Side-chain swaps in a minibinder against a propanediol utilization protein

The target was a propanediol utilization protein from an Acidobacteriota bacterium.

Target sequence: MNGNALSSRGPAIALLETSSIAKGIEATDAMMKRAGVELLMTTIVPRGKYLVMVGGAVADVEASLRAGKDIAGATVLDEFLIQNADPQLPAAIKGKVKVASIVAVGIIETKEIASAIFAADAAVKAADVTLIEARNQPGAKGMVVVTGEVGAVRAAVAAGVATIERDGMLIAEVVIPYAHEALVKSLTS

Starting binder sequence: MKTPYDEFYDGRAETLRAAFEARIESHPDPEAARAEYEEYYEIMKASARRKWDRKGEDYLAALR

Every structure and outcome here was a computational prediction, not a laboratory measurement.

1. With Tyr40Lys, the binder's predicted association with the target deteriorated sharply. On the binder's second helix, the tyrosine had rested against target Arg154, Ala155 and Ala158; with lysine, the binder could not be placed reliably. A positive charge probably suited neither the alanine methyl groups nor the neighbouring arginine. The starting sequence remained the working design.

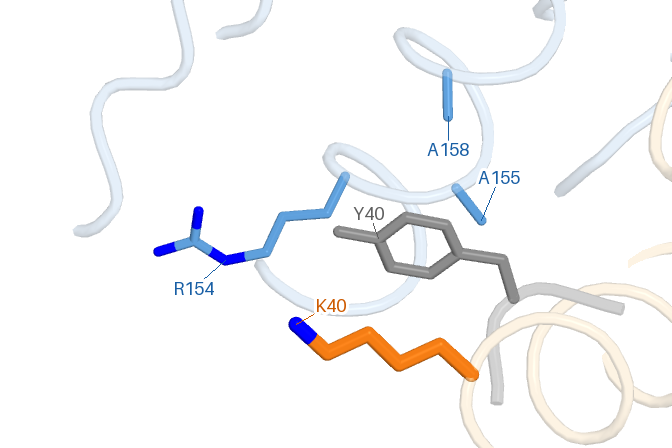
Tyr40Lys, with the old side chain in gray, the new one in orange, and target Arg154, Ala155 and Ala158 in blue. In every panel, a dashed line is a polar contact in that particular model; the text counts only contacts that most of the models share.

2. It seemed that Lys51Ile, on the second helix, left modelled affinity much higher. The lysine had hydrogen-bonded to the backbone of target Val124, Lys125 and Ala127, whereas isoleucine lay against target Asp128. The binder shifted, and its Arg12 gave up contact with target Phe118, a salt bridge to Asp121 and a close approach to the like charge of Lys125. It gained a salt bridge to target Asp86 and hydrogen bonds to the backbone of Val124 and Lys125. Removing the lysine may have freed that backbone for the arginine. This mutant became the working design.

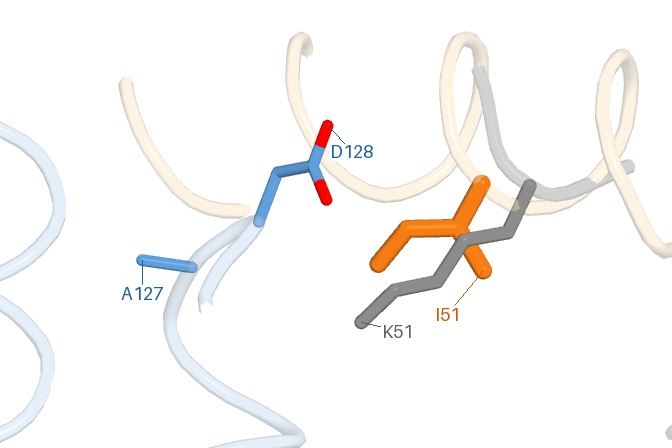
Lys51Ile beside target Ala127 and Asp128.

3. Per the model, Arg12Gly, on the first helix, probably impaired recognition of the target severely. Glycine had no side chain to reach target Asp86 or the backbone of Val124 and Lys125, and no dependable complex emerged. Its flexibility may also have weakened the helix. The arginine was kept.

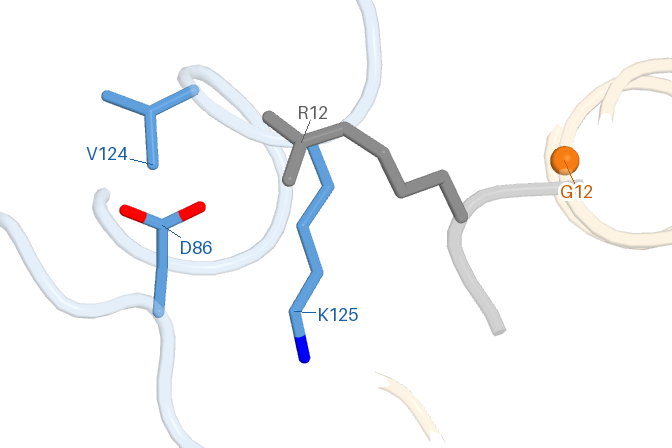
Arg12Gly with target Asp86, Val124 and Lys125.

4. Thr15Ile, on the first helix, was best thought of as a neutral swap for predicted binding. Both side chains leaned on target Ala122 and Lys125, although binder Leu16 lost its contact with target Ala126. Either beta-branched residue apparently provided adequate packing, with or without a hydroxyl. The working design retained threonine.

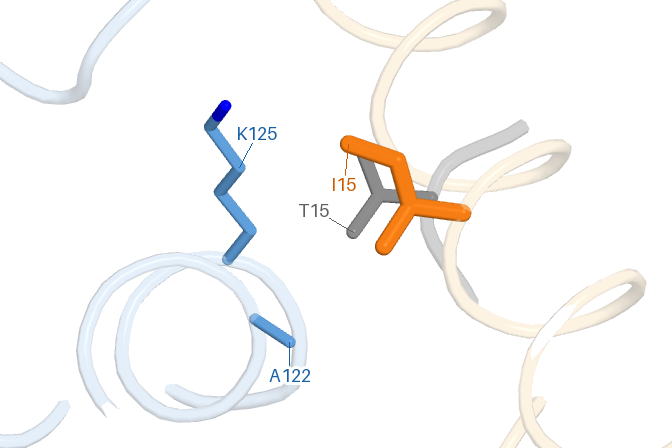
Thr15Ile next to target Ala122 and Lys125.

5. Arg12Lys in the binder was expected to lower affinity greatly. The positive charge survived, yet the model found no convincing bound arrangement. Together with the glycine mutant, this suggested a need for arginine's long reach and broad guanidinium group, which could engage target Asp86 and the backbone of Val124 and Lys125 at once. The swap was dropped.

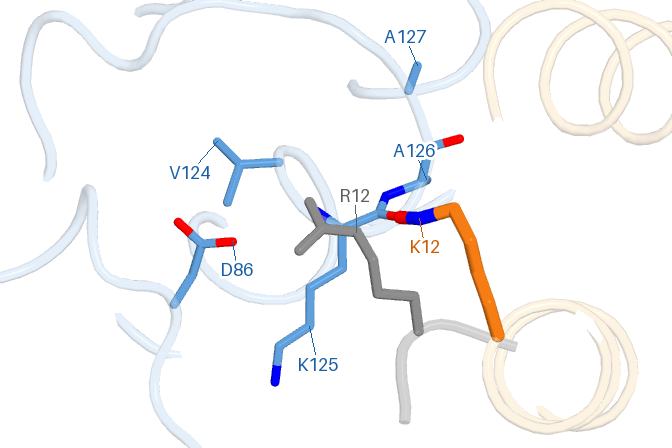
Arg12Lys with target Asp86 and the stretch from Val124 to Ala127.

6. With Met44Ser, on the second helix, the computed association seemed far weaker. Methionine had packed against target Ala126, with a hydrogen bond between their backbones. Serine bonded to that target backbone too, but the packing disappeared and the binder moved. Binder Arg12 lost its bonds to target Asp86 and Val124 while gaining one to the Ala126 backbone, and binder Thr15 left target Ala122. New contacts from binder Arg23 to target Val161 and Glu173 apparently did not compensate. Methionine's nonpolar bulk may have held the binder in register, and it stayed.

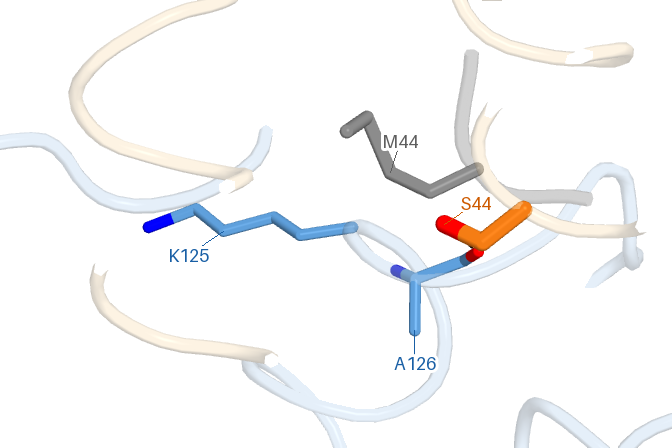
Met44Ser near target Lys125 and Ala126.

7. Met44Tyr appeared to leave predicted affinity much lower. The packing on target Ala126 gave way to an uncertain placement of the whole binder. Size alone was therefore unlikely to be the requirement: a rigid aromatic ring presumably could not fit where a slender, flexible chain had. The working design was unchanged.

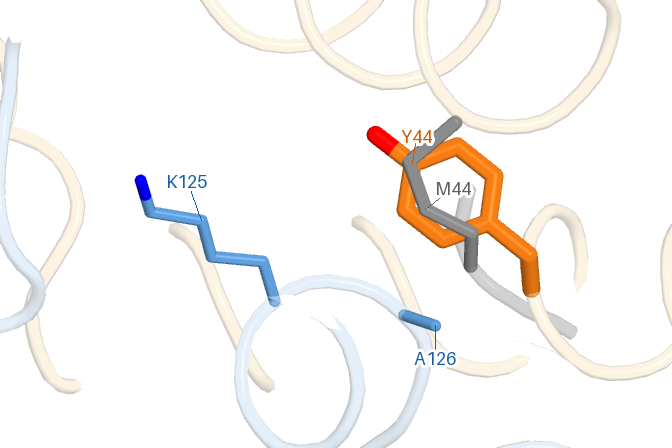
Met44Tyr alongside target Lys125 and Ala126.

8. According to the model, Ser47Lys, on the second helix, probably did great harm to recognition. Serine had nestled against target Ala127 and Asp128 and hydrogen-bonded to the latter's backbone. Lysine offered a charge complementary to that aspartate, but yielded no trustworthy complex. The likely reason was too little room for a long side chain so near the target backbone. Serine was retained.

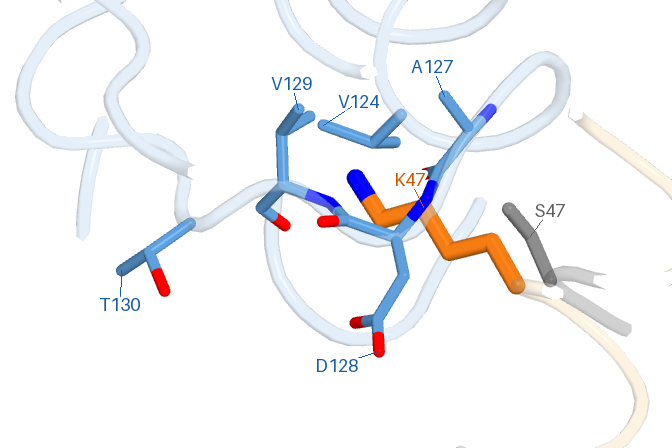
Ser47Lys among target Val124, Ala127, Asp128, Val129 and Thr130.

9. Phe20His, on the first helix, could be regarded as neutral for modelled binding. Phenylalanine had covered target Ala158, Ala159 and Ala162, while histidine reached only Ala158. The backbone hydrogen bond between binder Met44 and target Ala126 was also lost. The contacts did not explain why these losses cost so little, though a smaller ring may have been enough. The swap was not carried forward.

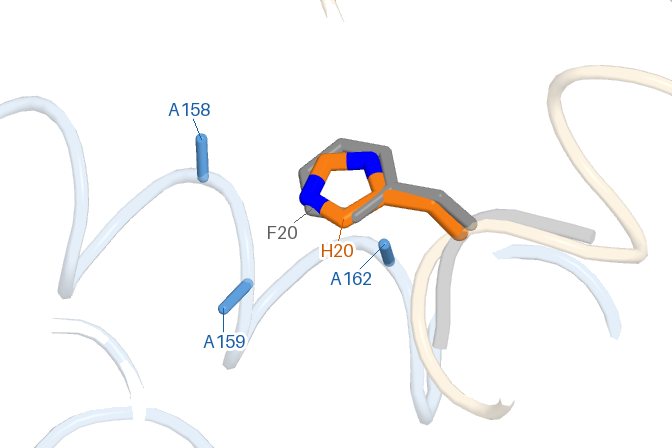
Phe20His with target Ala158, Ala159 and Ala162.

10. Ile43Phe, in the binder's second helix, was expected to reduce affinity substantially. Isoleucine had touched target Ala155, and phenylalanine extended this to Ala127, Gly151 and Ala152. Meanwhile, binder Met44 lost its backbone bond to target Ala126, and binder Arg50 its salt bridge to target Asp128. The ring may have wedged the helix away from the target, so that wider local contact meant a poorer overall fit. Isoleucine stayed.

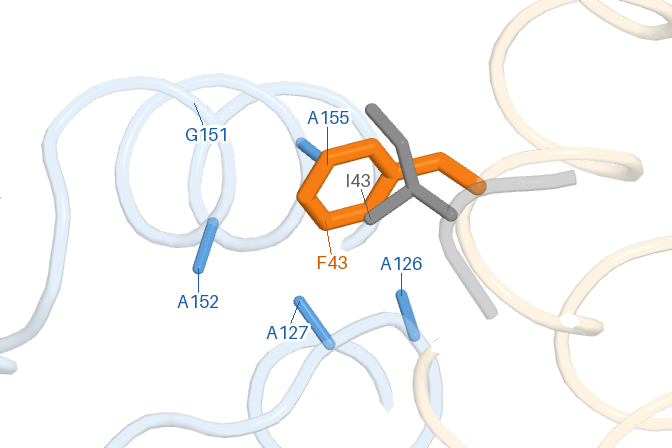
Ile43Phe amid target Ala126, Ala127, Gly151, Ala152 and Ala155.

11. With Met44Gln, predicted association fell steeply. Glutamine resembled methionine in length and flexibility, but gave no well-defined complex. Burying its amide against target Ala126 probably meant shedding water without adequate replacement hydrogen bonds. Taken with serine and tyrosine, this pointed to a position needing length, flexibility and nonpolar character together. The working design kept methionine.

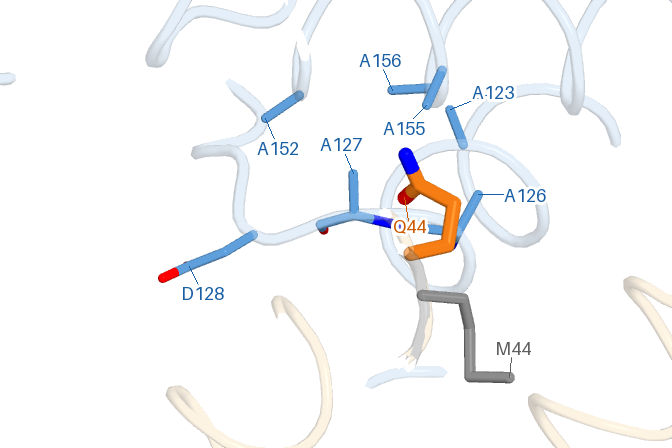
Met44Gln with nearby target residues, including Ala123, Ala126, Ala152 and Ala155.

12. It seemed that Ser47Gln left computed affinity far lower. Glutamine could in principle have replaced serine's hydrogen bond to the backbone of target Asp128, but the binder found no reliable seat. Since uncharged glutamine fared like lysine, size was a likelier obstacle than charge. This mutant was set aside.

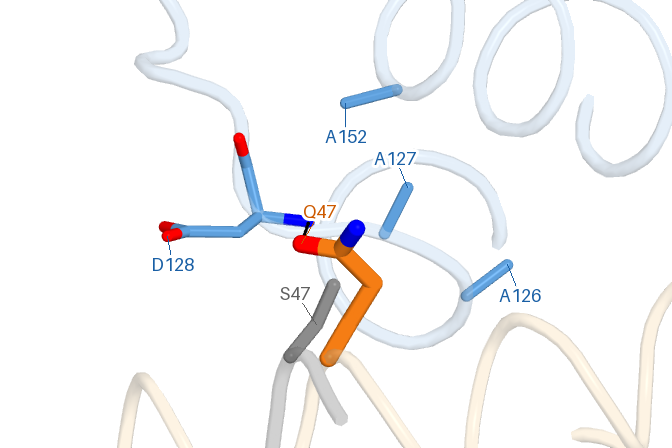
Ser47Gln beside target Ala126, Ala127, Asp128 and Ala152.

13. Per the model, Arg50Lys, on the second helix, probably enhanced recognition of the target. Arginine had formed a salt bridge with target Asp128, which lysine only grazed. The contacts did not account for the gain, but it suggested that this particular bridge was dispensable. The swap joined Lys51Ile in the working design.

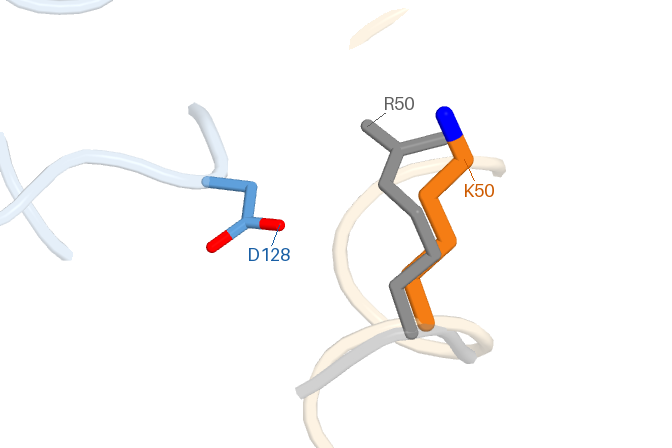
Arg50Lys and target Asp128.

14. Tyr40Lys, now made in the updated working design, amounted to a major downgrade to predicted binding. The ring had lain across target Ala155 and Ala158, and its replacement again left the binder's position unresolved. The same result in both backgrounds supported the inference that this patch preferred a broad, uncharged surface. Tyrosine remained.

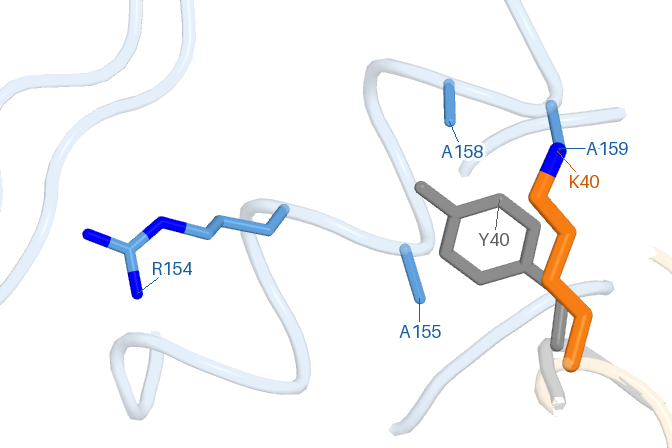
Tyr40Lys with target Arg154, Ala155, Ala158 and Ala159.

15. Ala22Gln, in the binder's first helix, was expected to leave affinity about where it was. Alanine had touched target Arg166; glutamine preserved that contact and added a hydrogen bond. The new bond may simply have replaced those both groups could make with water. The swap was not adopted.

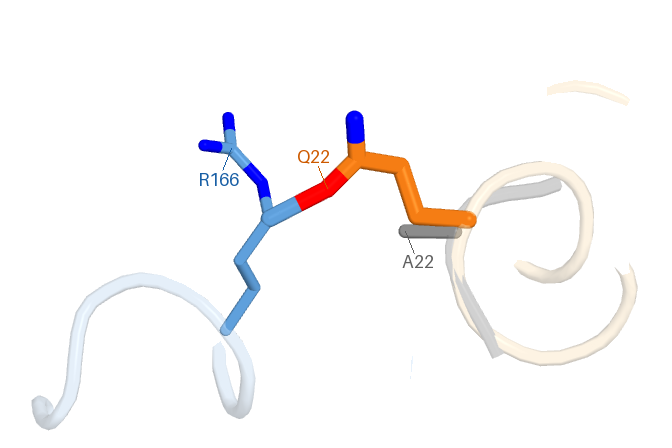
Ala22Gln next to target Arg166.

The best design overall carried Lys51Ile and Arg50Lys, and was predicted to bind far better than the start.

Final binder sequence: MKTPYDEFYDGRAETLRAAFEARIESHPDPEAARAEYEEYYEIMKASARKIWDRKGEDYLAALR

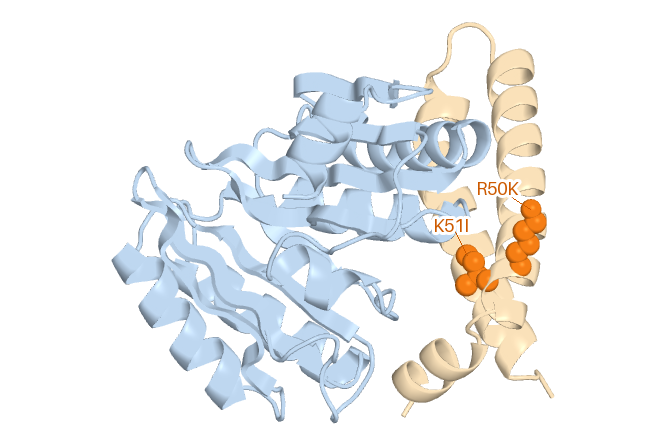
The final complex, with the target in pale blue, the binder in pale orange, and the Lys51Ile and Arg50Lys side chains as orange spheres.

The predictions favored a close, largely nonpolar fit against the target's alanine-rich helices. On the binder, this meant an aromatic Tyr40 over target Ala155 and Ala158, a moderately sized Ile43 on target Ala155, and a flexible, hydrophobic Met44 on target Ala126. The favored polar anchors were binder Arg12, joining target Asp86 to the backbone of Val124 and Lys125, and the binder's small Ser47, bonded to the backbone of target Asp128. Isoleucine was strongly preferred to lysine at binder position 51, and lysine was preferred to arginine at 50, while positions 15, 20 and 22 tolerated the swaps tried.

The predictions argued against glycine or even lysine at binder position 12, a positive charge at 40, a bulky ring at 43, small, polar or aromatic replacements at 44, and long side chains at 47. They also gave no automatic reward for an extra hydrogen bond, salt bridge or patch of contact: what seemed to matter was how each side chain let the whole binder sit.